The target is the very-short-patch-repair endonuclease from Bacillota.

Target sequence: MSLTYNKKLIPLAKALRTKMTRQERHLWYDFLRNYPIRFQRQKTIDNYIADFYCHKAKLVIEIDGSQHYTEEGLEYDEIRTNILQEYRLEIIRFTNVDIDRNFVNVCQAIDNKVKQVLSTTP

Starting minibinder: HKHDLLEELLDNELEIIKHEYLMRMAKEINKEFEKEEREFEKEARKNGMSDKLRKEYREFMKHYKEFKEEAKEFREKYKEYKRSLRELRRELNQ

The two are predicted to dock like this:
């Protein structure tokens, strides 16, 4: 009886977490991937993984319910708060319902936020 | 402006190195899955497919399929980051 999957998969699964929810796929493929200013999905920042990140705007986008950290056992809110403070990142959050029911408004909110930040960049 | 682009480029170069390391680890893990698959096949040929062995094989194959799907998605993300790096290099050289 040989089951090799659990021990070798745990650290790799944490680092390879690339599977997106339907809502994350919708936002990425239908808006962010082709946005004029580059976004990257599942961007690692230390021990935090942002759903979507725009470096030029220092903007993180998260959809509620996603797993975003590389370490087991740390509270999600604590890790996120520390990273946002350390790197001076802004965050905008949406629910799955926002994506499913209000997608155009989500895209507009993101576009407005990016343009706002870039117009006030020193 | 070039200072911000250079920072983004360096960060992405480091991210690519991490991706490449993890892709190498994924290749090693896949080799372990392939080895275990062959051991199941040998056992089945030698001693037949008992109900116990059949259940173990199904569970093993479920995990192997899940690993392949995750590795495939990771490879797609790697390609996206490689494109980002090429774009950054082009922008920096303008």
């Amino acid at each position: 009886m040989s089951l090799t999957y659990n021990k070798k998969l745990i650290p790799l699964a944490k680092a390879l977490r690339t599977k997106m929810t339907r809502q994350e796929r919708h936002l990425w493929y239908d808006f962010l991937r082709n946005y004029p200013i580059r976004f990257q999905r599942q961007k690692t920042i230390d021990n935090y993984i942002a759903d979507f990140y725009c470096h030029k705007a220092k903007l993180v986008i998260e959809i509620d319910g996603s797993q975003h950290y590389t370490e087991e056992g740390l509270e999600y809110d604590e890790i996120r708060t520390n990273i946002l403070q350390e790197y001076r990142l802004e965050i905008i959050r949406f629910t799955n319902v926002d994506i499913d029911r209000n997608f155009v408004n989500v895209c507009q909110a993101i576009d407005n936020k990016v343009k706002q930040v870039l117009s006030t960049t020193p | 402006h070039k200072h911000d682009l250079l920072e983004e480029l360096l960060d992405n170069e480091l991210e690519i190195i991490k991706h490449e390391y993890l892709m190498r680890m994924a290749k090693e893990i896949n080799k372990e899955f392939e080895k275990e698959e062959r051991e199941f096949e040998k056992e089945a040929r030698k001693n037949g497919m008992s109900d116990k062995l059949r259940k173990e094989y199904r569970e093993f194959m479920k995990h192997y399929k899940e690993f392949k799907e995750e590795a495939k998605e990771f490879r797609e993300k790697y390609k996206e980051y490689k494109r980002s790096l090429r774009e950054l290099r082009r922008e920096l050289n303008q």

All structures and outcomes described here come from model predictions, not from experiments.

The first mutant of the binder, p.Tyr81Phe, is far inferior by the score. Tyr81, in the second helix, rests against target Gln40 and Lys43 and hydrogen-bonds to the backbone of Arg41. Phenylalanine retains only the Gln40 contact, suggesting that the missing hydroxyl anchors the ring to this target strand.

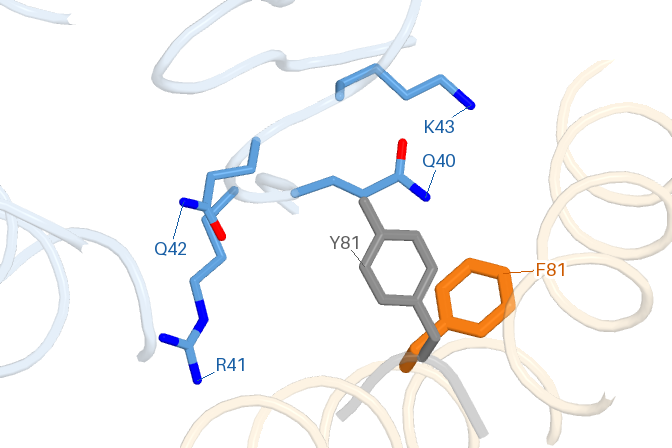
The p.Tyr81Phe site beside target Gln40, Arg41 and Lys43, with the old side chain gray, the new one orange and target residues blue. These views use one predicted model apiece and draw its polar contacts as dashes; only those that persist from model to model count as bonds in the text.

The double replacement p.Phe60Leu/p.His63Asp, also in the second helix, is predicted to be deleterious. Leu60 reaches target Tyr5, and Asp63 adds a hydrogen bond to the Tyr5 contact that histidine already made. Farther along, however, binder Tyr81 loses its hold on target Arg41 and Lys43, which may outweigh the local gains.

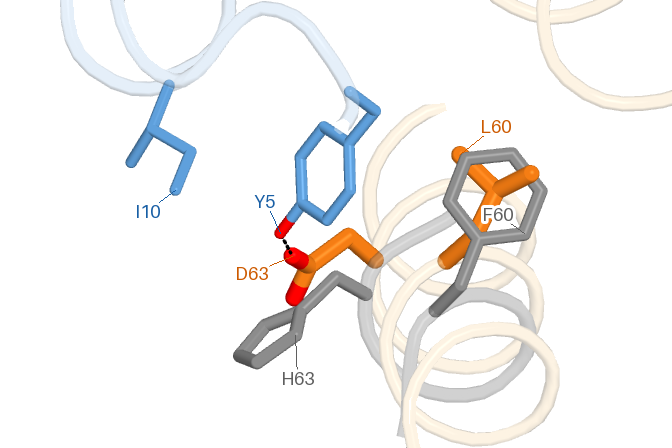
The p.Phe60Leu/p.His63Asp sites with target Tyr5 and Ile10.

With p.Glu70Ile, the mutant is strongly disfavored by the calculation. Glu70, in the second helix, only grazes the target from Leu16 to Lys19, yet the isoleucine mutant cannot be placed reliably. Such slight contacts do not explain the result, although a branched hydrocarbon may be ill suited to this largely polar stretch.

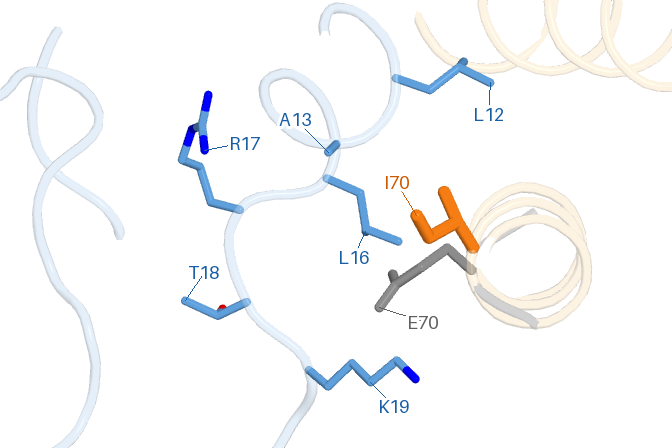
The p.Glu70Ile site beside target Leu16, Arg17, Thr18 and Lys19.

Combining p.Phe40Trp/p.Glu73Lys gives a mutant that is much inferior by the score. Binder Phe40, in the first helix, has no consistent target partner, while Glu73, in the second, lies against target Thr18. The mutant has no dependable binding geometry. Either the larger ring or the reversed charge near basic target residues could be responsible.

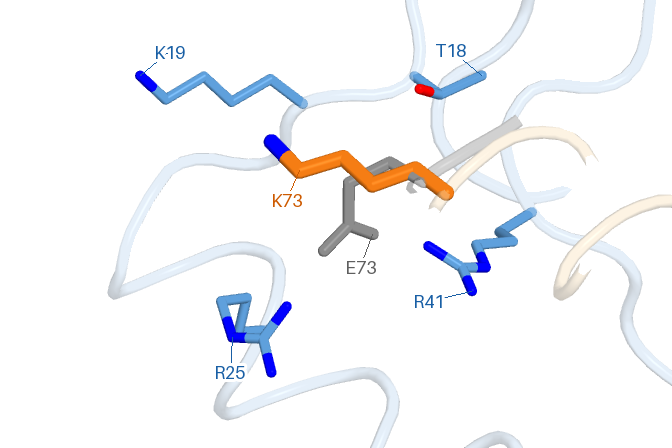
The p.Glu73Lys replacement, overlaid on the parent's pose, near target Thr18, Lys19, Arg25 and Arg41.

On its own, p.Phe60Leu is predicted to be deleterious. Neither side chain touches the target consistently, but binder His63 loses target Tyr5 and binder Glu73 loses target Thr18. The effect is probably indirect, and it shows that the earlier double mutant's setback need not have come from Asp63.

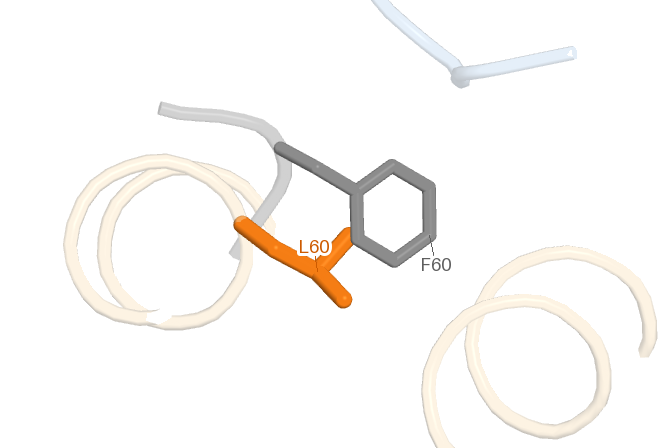
The p.Phe60Leu site, with no target residue near enough to be drawn.

The pair p.Asn12Thr/p.Leu88Ile is predicted to be neutral and is not retained. Threonine, in the first helix, preserves asparagine's hydrogen bond to target Gln40. Isoleucine, late in the second helix, lies against target Arg38 as leucine does. Each replacement conserves the local chemistry, consistent with the unchanged outcome.

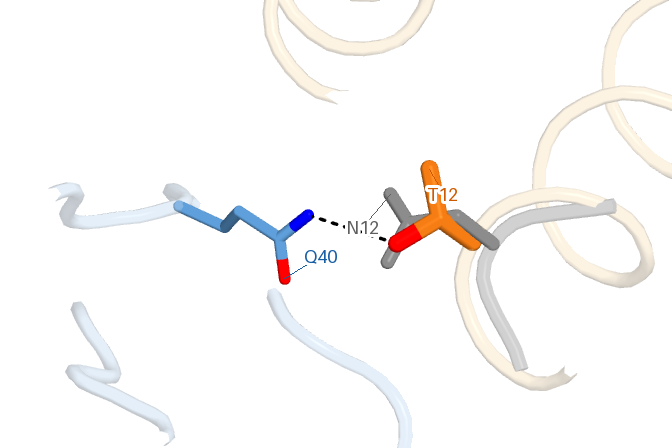
The p.Asn12Thr site beside target Gln40.

Next, p.Tyr81Trp is heavily disfavored by the calculation. Tyrosine's contacts with target Gln40, Arg41 and Lys43 give way to an uncertain placement of the binder. Together with the phenylalanine result, this implies that an aromatic ring is insufficient: the site appears to need tyrosine's shape and hydroxyl.

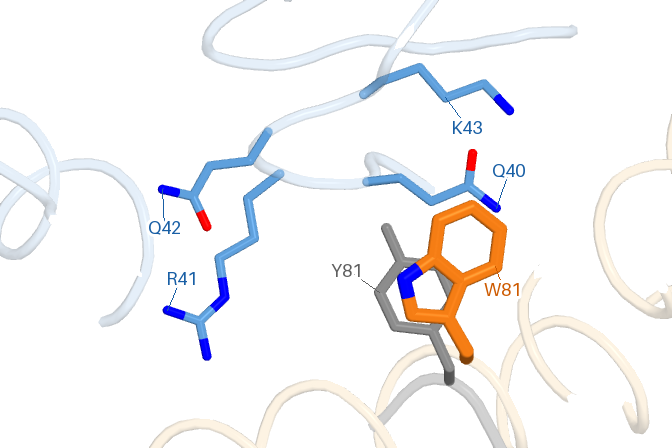
The p.Tyr81Trp site beside target Gln40, Arg41, Gln42 and Lys43.

For p.His1Met/p.Glu80Gln, the predicted effect is severely deleterious. His1, at the binder's tip, has no lasting target contact, whereas Glu80, in the second helix, leans on target Trp28 and forms a salt bridge with Arg41. No reliable complex emerges. Glutamine keeps the shape but removes the charge, making it the likelier cause, though this pair cannot establish that.

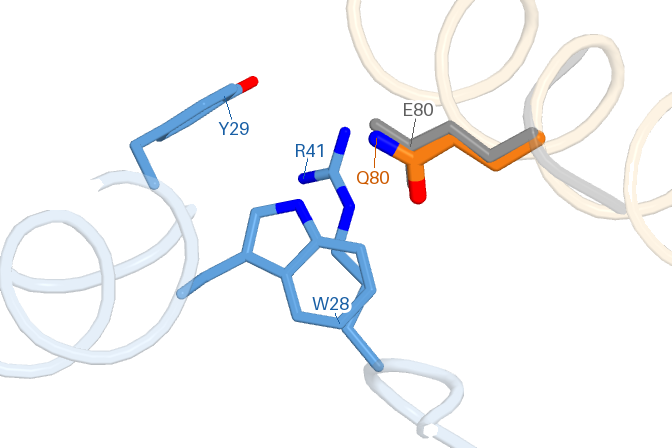
The p.Glu80Gln replacement, overlaid on the parent's pose, near target Trp28, Tyr29 and Arg41.

The single replacement p.Glu80Arg proves far inferior by the score. The model no longer settles on a pose. A positive side chain here cannot form the salt bridge to target Arg41 and would be expected to repel it.

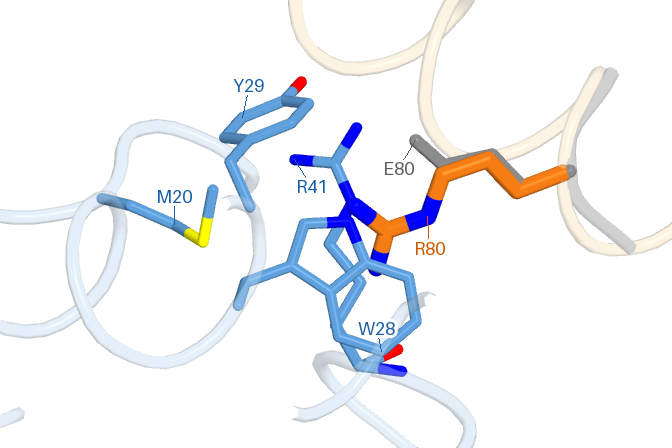
The p.Glu80Arg replacement, overlaid on the parent's pose, near target Trp28, Tyr29 and Arg41.

At the same position, p.Glu80Ala is strongly disfavored by the calculation. Alanine introduces neither bulk nor positive charge, yet the placement is again uncertain. Glutamate's own interactions with target Arg41 and Trp28 therefore seem necessary, with charge the feature missing from all the alternatives.

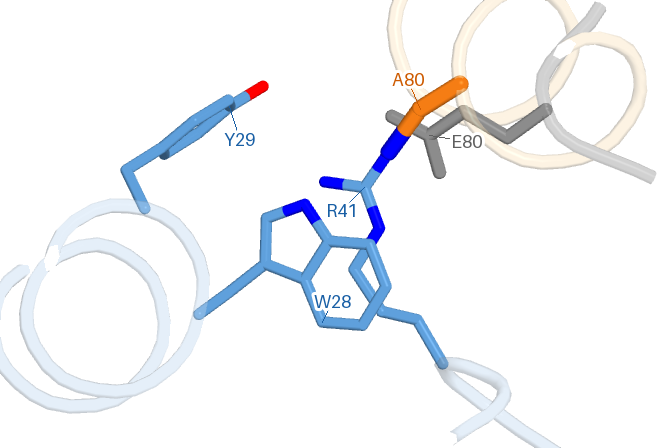
The p.Glu80Ala site beside target Trp28, Tyr29 and Arg41.

The mutant p.Glu32Gln/p.Glu80Arg is predicted to be highly deleterious. It removes the charge that pairs binder Glu32, in the first helix, with target Lys8, as well as the one facing target Arg41, and yields no trustworthy pose. Because Arg80 alone does as much, little can be learned about position 32.

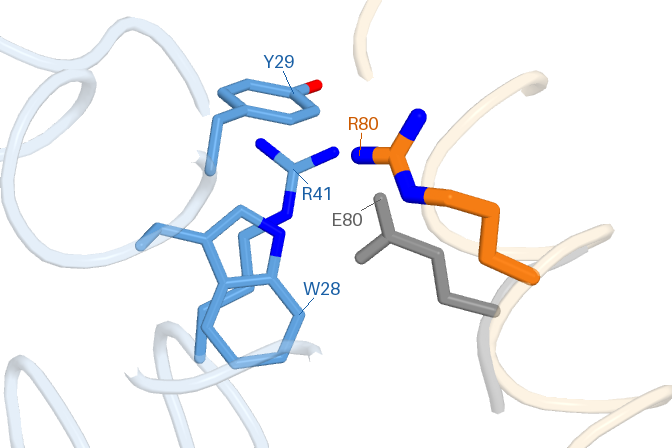
The p.Glu80Arg replacement of this pair, overlaid on the parent's pose, near target Trp28, Tyr29 and Arg41.

With p.Lys77Leu, the binder is superior by the score, and this mutant becomes the parent sequence. Lys77, in the second helix, lies against target Gln42; leucine keeps that contact and also meets Thr18 and Arg41. It plausibly fits against the nonpolar parts of these side chains while removing a positive charge from a basic neighborhood. Elsewhere, binder Glu15 gains a hydrogen bond to target Thr44, and binder Glu69 a salt bridge to target Lys19.

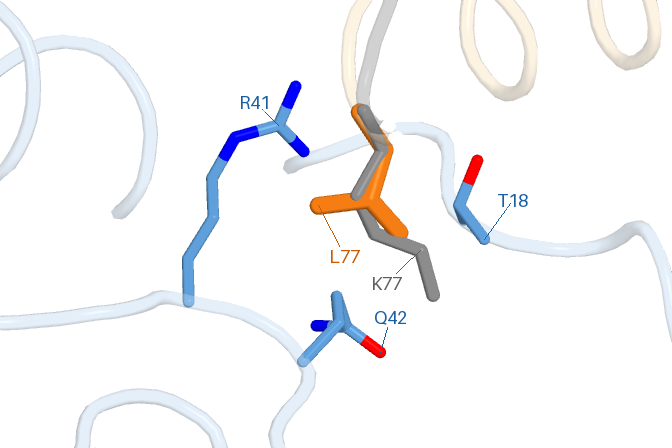
The p.Lys77Leu site beside target Thr18, Arg41 and Gln42.

On this background, p.Phe33Tyr is predicted to be neutral, so the parent sequence stands. The ring, in the first helix, exchanges contact with target Tyr5 for contact with Leu9. The added hydroxyl finds no hydrogen-bond partner on the target, and some polar contacts from the second helix disappear without evident cost.

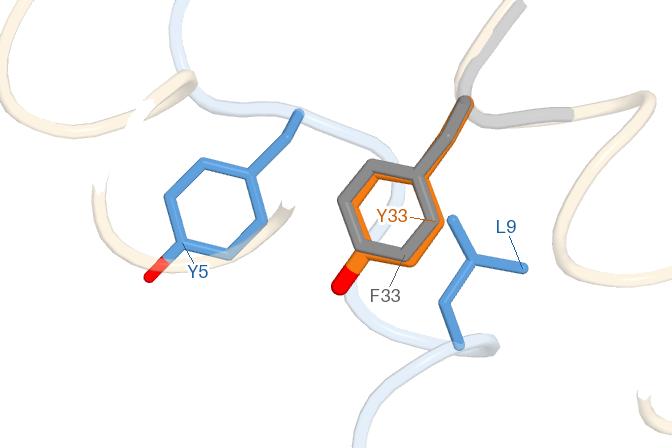
The p.Phe33Tyr site beside target Tyr5 and Leu9.

The replacement p.Asn12His is disfavored by the calculation. Histidine keeps the hydrogen bond to target Gln40 and adds close contact with it. However, binder Asp4, Tyr81 and Glu87 lose interactions with target His55, Lys43 and Arg38, respectively. Since threonine was tolerated in an earlier pair, the larger ring may be shifting the surrounding interface.

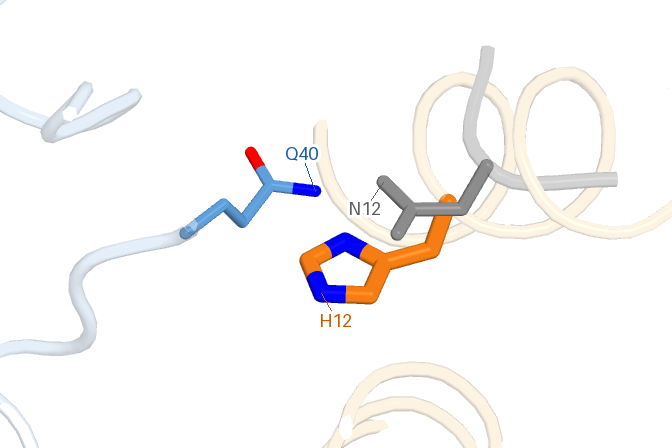
The p.Asn12His site beside target Gln40.

Introduced together, p.Phe60Leu/p.Glu80Arg make a mutant far inferior by the score. In the present parent sequence, Phe60 touches target Tyr5, and Glu80 both hydrogen-bonds to target Trp28 and pairs with Arg41. The mutant cannot be positioned with confidence. Each replacement was unfavorable alone, and Leu77 evidently does not rescue the combination.

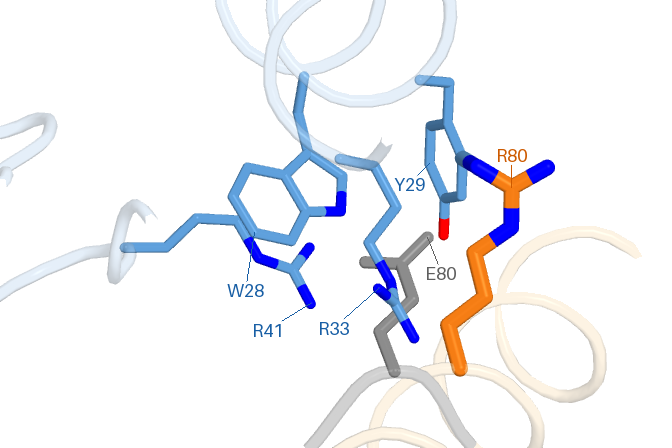
The p.Glu80Arg site beside target Trp28, Tyr29, Arg33 and Arg41.

The combination p.Asp11Ser/p.Leu88Ile is predicted to be beneficial and is carried forward. In the first helix, serine trades aspartate's salt bridge with target Lys43 for a hydrogen bond, while Ile88 maintains the contact with target Arg38. Binder Asp4 gains a backbone hydrogen bond to target His55, and binder Lys18 a hydrogen bond to target Thr44. A smaller residue at position 11 may let the helix sit more closely, but neither replacement is tested alone, so the gain belongs to the pair.

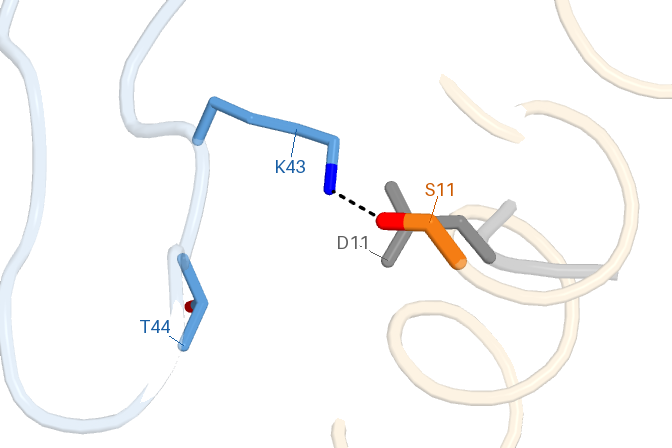
The p.Asp11Ser site beside target Lys43 and Thr44.

The best design overall is p.Asp11Ser/p.Lys77Leu/p.Leu88Ile, which is superior to the start by the score and has a confidently predicted interface.

Final sequence: HKHDLLEELLSNELEIIKHEYLMRMAKEINKEFEKEEREFEKEARKNGMSDKLRKEYREFMKHYKEFKEEAKEFRELYKEYKRSLREIRRELNQ

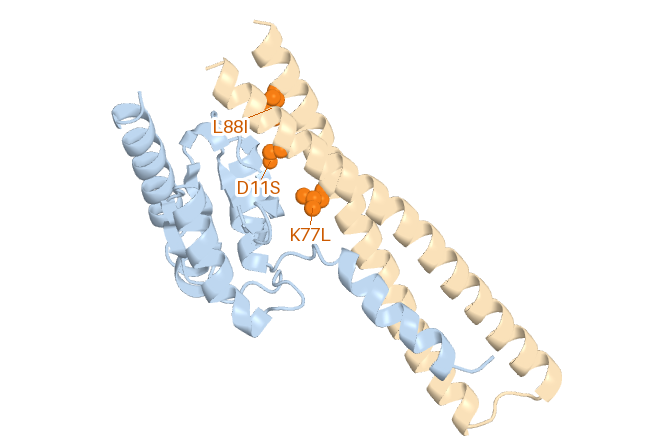
The final complex, with the target pale blue, the binder pale orange and the side chains that differ from the start as orange spheres.

Against this target, the predictions favor a second helix that carries Glu80 against target Arg41 and Trp28, and Tyr81 with its hydrogen bond to the target's Arg41 backbone. Neither position tolerates any alternative tried. Nearby, they favor nonpolar leucine over lysine at binder position 77, and retention of Glu70 beside the target's Arg17 and Thr18. Along the first helix, compact polar side chains at positions 11 and 12 suit target Lys43 and Gln40.

The final model also places binder Glu8, Glu87 and Glu91 in salt bridges with target Arg38, with aliphatic Ile88 alongside, and binder Ile29, Phe67 and Phe74 against the target's hydrophobic Leu12, Ala13 and Leu16. Of these binder positions, only 88 is varied, so the other roles are inferred from structure. The calculations advise against removing or reversing the charge at position 80, exchanging Tyr81 for another aromatic residue, and introducing Ile70, His12 or Leu60.